Tuning a nanobody against a HEPN domain protein

The target was a HEPN domain-containing protein from Bacillota, possibly a single domain of it: MGVENLLQKSEDNFKTASWAERNNLYDAAVSRYYYSLYEKIIYISKKKGFYTKPPSGQDSHVFTINEFTNNLLSSLPPQEVAKLSPMFKLKRLRVDADYNEDRIDNKNEFNLAFKFYFNSINEVLDKLV

The starting binder was a nanobody of 126 residues: EVQLQASGGGLVQAGGSLRLSCAASGRTSGIYIMAWFRQAPGKEREFVTAINLDGGLTSYTDSVKGRFTISRDNAKNTVYLEMNSLKPEDTAVYYCATPTESRGLRRSRPGYLDYWGQGTQVTVSS

A model of the two together, with the target as the first chain:
């Protein structure tokens, strides 16, 4: 099943991110943790039958995240859906981690700005898998 | 726009204590990290401490660990800095600052903070 491979890719990215974090490679960790969430969002969207292919001319990540959260409003309390809104912050932090000339070289910075929100979002997504 | 107002500075003897406040107003929904910086005369601004407003996680520069405590009151959109065991070298103008959503990962560097409050003077006499 093709869709189950997507969940496996999400888990592979999580393991890669965890290794990067343990080795103080925080830019790589941010990138892999972000994609583990993004792939899980697509997986859940397809499993629930509301995945929509992003239209050309739009940011595909923003579109996919918006579609995901909007469709969840029909089945989850708004306060649970609201816990997913930091996904947009994590997308921006991933772009920064991938392309900024300055490296993330401090565990506390990684924890303060990224890992807290990753854990919060991942907890919600795992309930939906 | 976000507006930050730092207050609570003053003159205190070495070994004394002060509590600074940073109140945020305006479009505060995007604020997730608040940082304190300080600037002594003739020196560059330096990082002191930061807090994640959603989870309460904190970070401190080494010279203030064990003496300073950052905390938050999200209902009031306010962050506090409790400064204990103050030393003359803590004398500075203290500023609160917050990054935009995309730049918080490097908040220990002043160039990555986009909104700054007015400073509040802390003077520690020997």
């Amino acid at each position: 099943m093709g869709v189950e491979n997507l969940l496996q890719k999400s888990e592979d990215n999580f393991k890669t991110a965890s290794w990067a974090e343990r080795n103080n490679l925080y830019d790589a960790a941010v990138s892999r943790y972000y994609y583990s969430l993004y792939e899980k969002i697509i997986y859940i969207s397809k499993k629930k039958g509301f995945y929509t292919k992003p239209p050309s001319g739009q940011d595909s990540h923003v579109f996919t995240i918006n579609e995901f959260t909007n469709n969840l409003l029909s089945s989850l309390p708004p306060q649970e859906v609201a816990k997913l809104s930091p996904m947009f912050k994590l997308k921006r932090l991933r772009v920064d981690a991938d392309y900024n000339e300055d490296r993330i070289d401090n565990k506390n910075e990684f924890n303060l700005a990224f890992k807290f929100y990753f854990n919060s979002i991942n907890e919600v997504l795992d309930k939906l898998v | 726009e976000v507006q930050l107002q730092a207050s609570g500075g003053g003159l205190v003897q070495a070994g004394g204590s002060l509590r600074l406040s940073c109140a945020a107003s305006g479009r505060t929904s995007g604020i997730y990290i608040m940082a304190w910086f300080r600037q002594a005369p003739g020196k560059e601004r330096e990082f002191v401490t930061a807090i994640n407003l959603d989870g309460g996680l904190t970070s401190y520069t080494d010279s203030v660990k064990g003496r300073f405590t950052i905390s938050r009151d999200n209902a009031k959109n306010t962050v506090y800095l409790e400064m204990n065991s103050l030393k003359p070298e803590d004398t500075a103008v203290y500023y609160c600052a917050t990054p935009t959503e995309s730049r918080g990962l490097r908040r220990s560097r002043p160039g990555y903070l986009d909104y700054w409050g007015q400073g509040t003077q802390v003077t520690v006499s020997s």

The site combined helical surface with a loop. The target's helices offered nonpolar residues such as Leu93, Leu112, Ala113 and Phe116, along with Tyr117 and the charged Lys89, Arg92, Asp96 and Glu109. Its loop added Asn100, Asp102 and Ile104. Numbering runs sequentially along each chain and follows no antibody scheme.

Nothing was measured in a lab: every structure and outcome here was computed. Each trial altered the best design so far, called the reference, and was compared with it.

The first trial changed Leu105 to Arg in the binder's CDR3 loop, and the variant was predicted to fall far short of the reference. The leucine had nestled against target Leu93, Ile104 and Ala113. The variant could not be placed reliably, but pushing a charge into such a greasy spot was a likely cause.

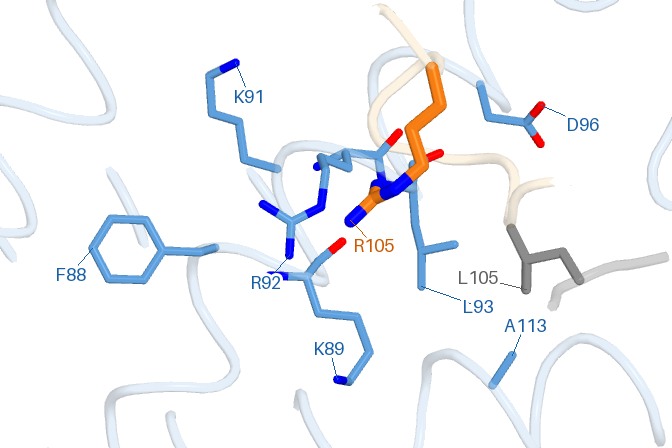
Leu105 to Arg, overlaid on the earlier pose near target Arg92, Leu93 and Ala113, with the old side chain gray, the new one orange and target residues blue. Dashes in these pictures mark polar contacts in a single prediction; the description keeps to bonds found in a majority of the models.

Changing Arg106 to Asn, next along CDR3, was expected to compromise binding. The arginine had formed salt bridges with target Asp27 and Asp96 and a hydrogen bond to the backbone of target Asp102. The new pose was uncertain, though a short, neutral asparagine presumably lacked the reach and charge for this acidic patch.

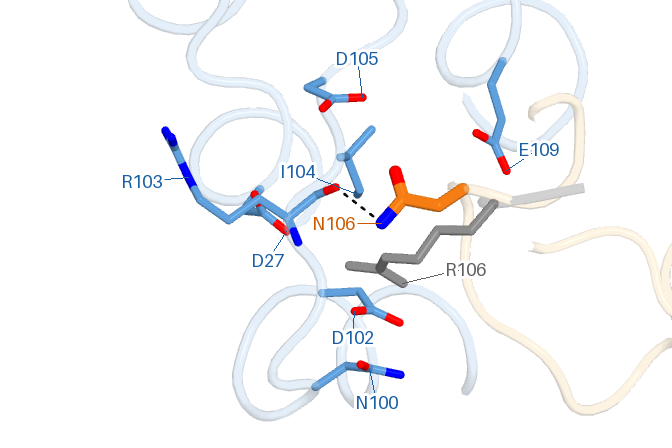
Arg106 to Asn, with target Asp27, Asn100 and Asp102.

With Thr58 to Ile in CDR2, the modelled binder appeared to hold the target less tightly. The threonine had only grazed target Leu112, and the variant had no dependable pose, so the contacts did not explain the loss.

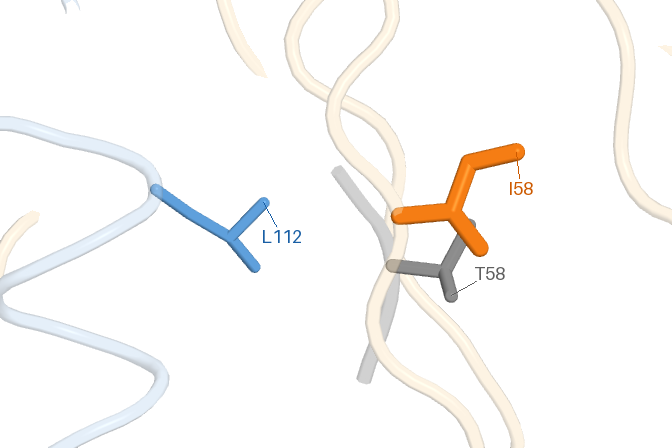
Thr58 to Ile, beside target Leu112.

Once Asn52 to Val was in CDR2, predicted affinity was much lower. The asparagine had made a hydrogen bond to the backbone of target Leu112. A valine side chain cannot do that, which may be why no clear binding arrangement emerged.

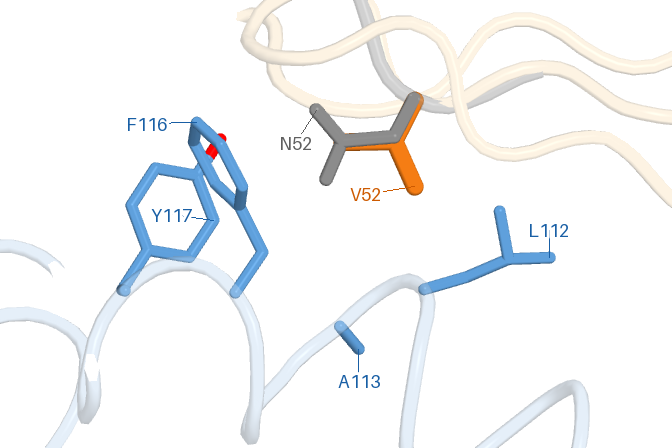
Asn52 to Val, overlaid on the earlier pose near target Leu112, Phe116 and Tyr117.

The next trial paired Asn52 to Arg with Leu105 to Ser, and the binder was computed to underperform the reference badly. Its placement was unresolved. The pair removed both the amide that bonded to target Leu112 and the nonpolar side chain against target Leu93 and Ile104, so either substitution could have been responsible.

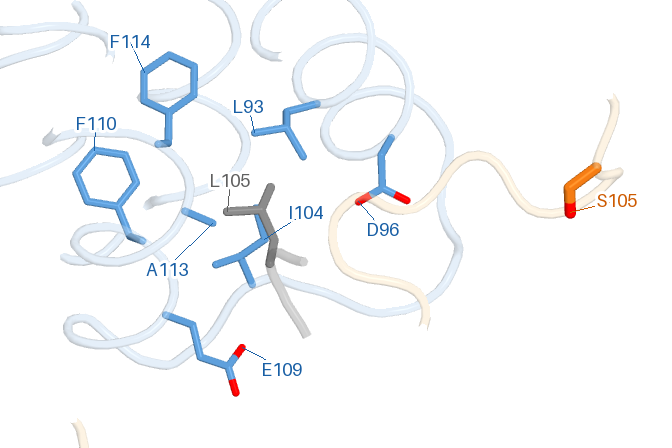
Leu105 to Ser, overlaid on the earlier pose near target Leu93, Ile104 and Ala113.

For Asn52 to Arg alone, predicted binding was sharply down, again without a trustworthy pose. This substitution was thus enough for a large loss, leaving the effect of the serine unknown. Since valine and arginine both fared poorly, binder position 52 seemed to need a compact polar group that fitted against the target's backbone.

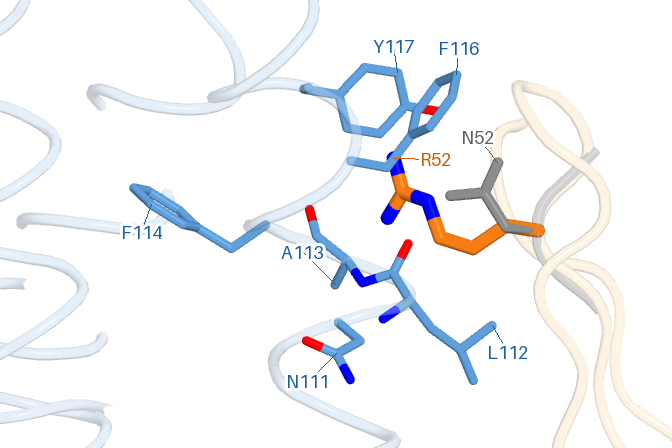
Asn52 to Arg, overlaid on the earlier pose near target Leu112, Ala113 and Tyr117.

The binder with Leu105 to Met was predicted to outbind the reference. Methionine kept the contacts with target Leu93 and Ile104 and traded target Ala113 for Val30, while binder Ser108 gained a backbone hydrogen bond with target Glu109. A longer, flexible side chain that was still nonpolar plausibly fitted this patch better. This design became the reference.

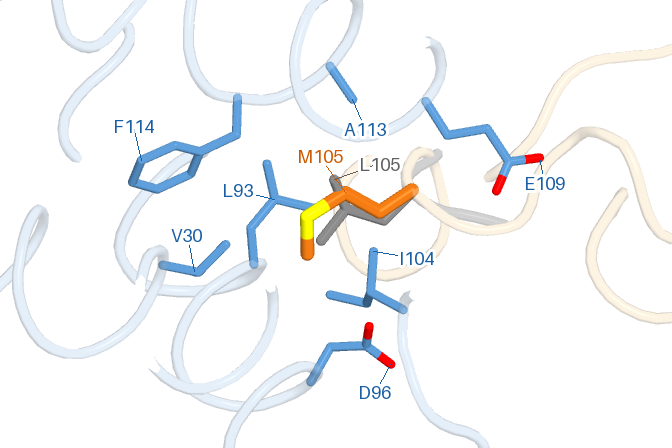
Leu105 to Met, with target Val30, Leu93 and Ile104.

Making Gly104 to Phe and Tyr112 to His together in CDR3 was expected to compromise binding severely. The glycine had skimmed target Leu93 and Ala113, and the tyrosine had hydrogen-bonded to target Asn100 and Asp102. A ring in place of glycine might have crowded the interface or bent the loop, but the pose was uncertain and the two effects could not be separated.

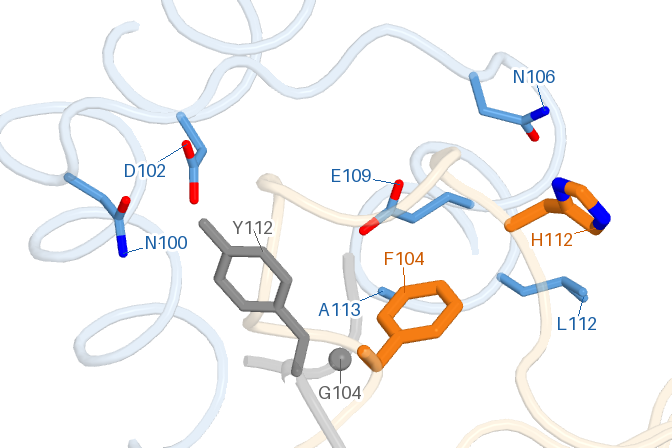
Gly104 to Phe and Tyr112 to His, with target Asn100, Asp102 and Ala113.

With Leu57 to Phe and Ser59 to Thr in CDR2, the modelled binder appeared to bind far less tightly. The leucine had rested on target Leu112 and Phe116, while the serine had only brushed target Asn108 and Leu112. Both substitutions added bulk, though without a reliable structure crowding remained a guess.

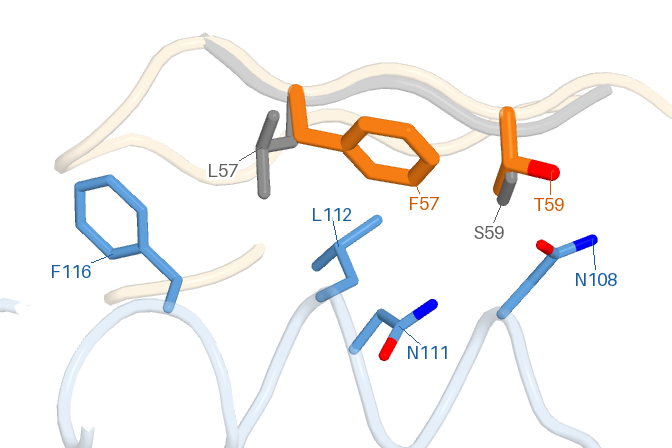
Leu57 to Phe and Ser59 to Thr, overlaid on the earlier pose near target Asn108, Leu112 and Phe116.

Once Leu57 to Thr was introduced alone, computed affinity was much lower. No firm pose emerged, but the smaller, more polar threonine probably covered target Leu112 and Phe116 poorly. Together with the previous trial, this hinted that leucine's particular size and shape suited the spot.

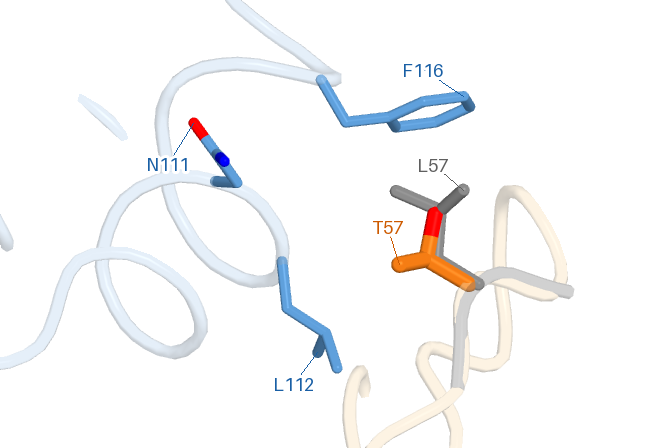
Leu57 to Thr, overlaid on the earlier pose near target Asn111, Leu112 and Phe116.

Another trial combined Tyr32 to Phe in CDR1 with Gly55 to Ser in CDR2, and the binder was predicted to outperform the reference. Phenylalanine lay against target Lys89, Ala113 and Tyr117, just as tyrosine had. Serine settled onto target Phe116, which glycine had scarcely reached, while binder Leu57 lost its contact with that ring. Neither substitution could be credited from this trial alone, and both went into the new reference.

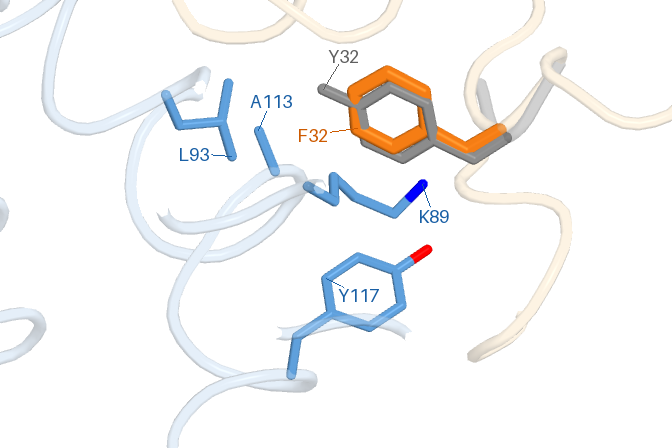
Tyr32 to Phe, with target Lys89, Ala113 and Tyr117.

For Arg107 to Phe in CDR3, predicted binding was up by a wide margin. The arginine had lain against target Glu109 and Leu112, forming a salt bridge with the glutamate. Phenylalanine gave up the bridge, kept both packing contacts and added target Asn108. Covering this helical surface with a flat ring was perhaps worth more than an ion pair that had to compete with water. The substitution was carried forward.

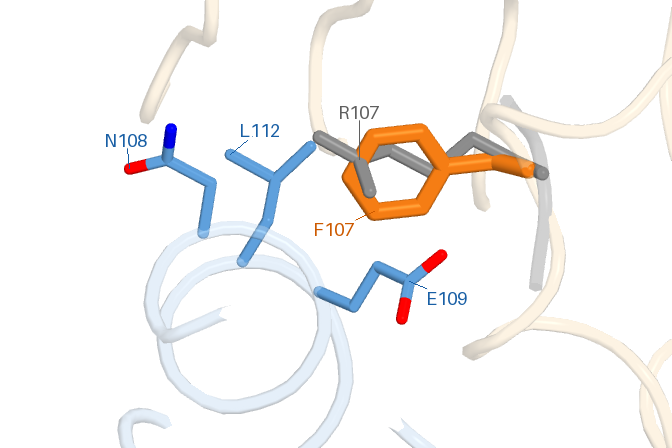
Arg107 to Phe, with target Asn108, Glu109 and Leu112.

The binder with Met105 to Phe was predicted to roughly match the reference. The ring retained methionine's contacts and also reached target Phe110 and Phe114. Nearby CDR3 residues gained packing too, but binder Ser108 lost its hydrogen bond to target Glu109. These changes may have cancelled out, and methionine stayed.

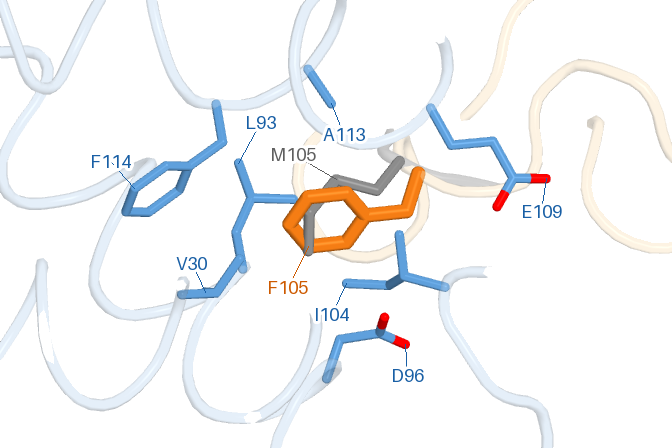
Met105 to Phe, with target Val30, Leu93, Ile104 and Phe114.

Reverting Phe32 to Tyr was expected to leave binding essentially untouched. Tyrosine gained a hydrogen bond to the backbone of target Ala113 and lost a contact with target Leu93. The tie suggested that binder Ser55 had driven the earlier paired gain, although the binder had since acquired Phe107. The reference kept Phe32.

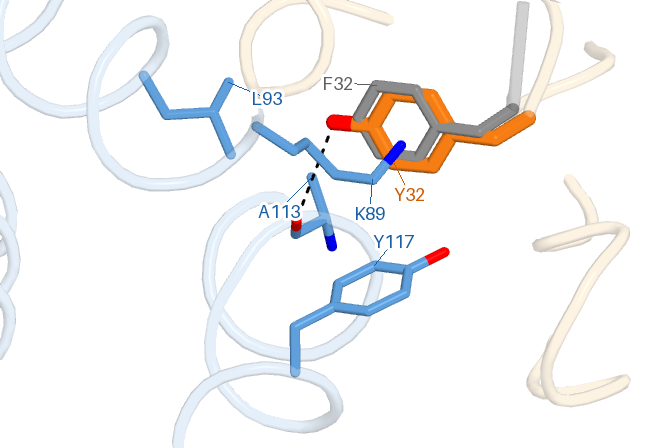
Phe32 to Tyr, with target Lys89, Leu93, Ala113 and Tyr117.

With Tyr112 to Glu, the modelled binder appeared to bind about as tightly. It lost the tyrosine's hydrogen bonds to target Asn100 and Asp102 and put a negative charge near that aspartate, while packing elsewhere was both gained and lost. The contacts did not readily explain this tolerance, which cast some suspicion on Gly104 to Phe in the earlier pair. Tyrosine was retained.

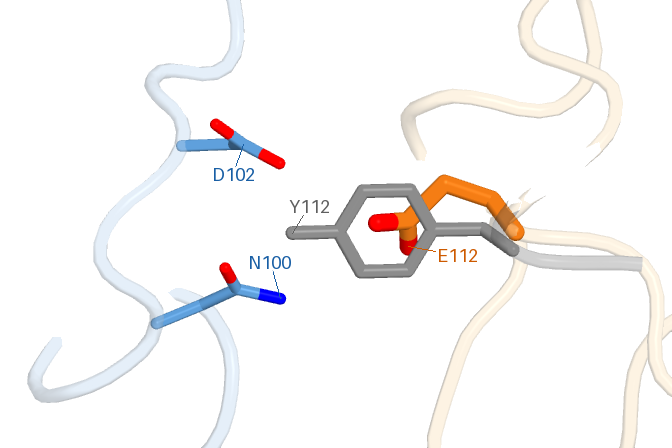
Tyr112 to Glu, with target Asn100 and Asp102.

Once Ser55 to Ile was in the sequence, predicted affinity was about unchanged. Isoleucine touched target Tyr117 as well as Phe116, while binder Asp54 exchanged its packing against target Tyr117 for a salt bridge with target Lys89. The extra bulk apparently offered no net benefit, so serine remained.

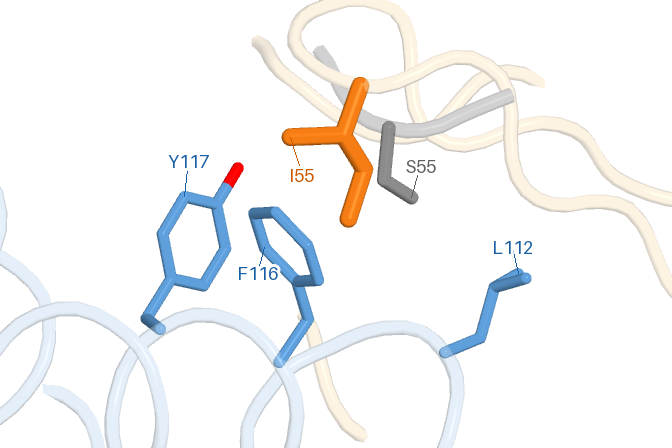
Ser55 to Ile, with target Leu112, Phe116 and Tyr117.

The best design overall carried Tyr32 to Phe, Gly55 to Ser, Leu105 to Met and Arg107 to Phe. Its interface was modelled with confidence, and it was predicted to bind far better than the starting nanobody.

Its sequence was: EVQLQASGGGLVQAGGSLRLSCAASGRTSGIFIMAWFRQAPGKEREFVTAINLDSGLTSYTDSVKGRFTISRDNAKNTVYLEMNSLKPEDTAVYYCATPTESRGMRFSRPGYLDYWGQGTQVTVSS

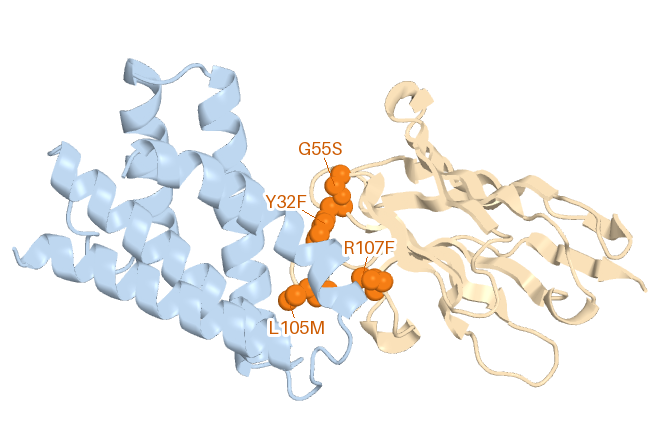
The whole final complex, with the target pale blue, the binder pale orange and the side chains that differ from the start as orange spheres.

Against this target, the predictions favored nonpolar packing from CDR3: methionine or phenylalanine at binder position 105, facing target Val30, Leu93 and Ile104, and phenylalanine at binder position 107, covering target Asn108, Glu109 and Leu112. They also favored keeping two polar anchors on the binder, Asn52 for the backbone of target Leu112 and Arg106 for the acidic patch around target Asp96, along with binder Leu57 and Thr58.

Other binder positions allowed more freedom, with phenylalanine or tyrosine at 32, serine or isoleucine at 55, and tyrosine or glutamate at 112. The predictions argued against arginine at 105, threonine at 57, replacing either polar anchor and, less certainly, adding bulk at Gly104. Extra contacts alone did not guarantee better predicted binding.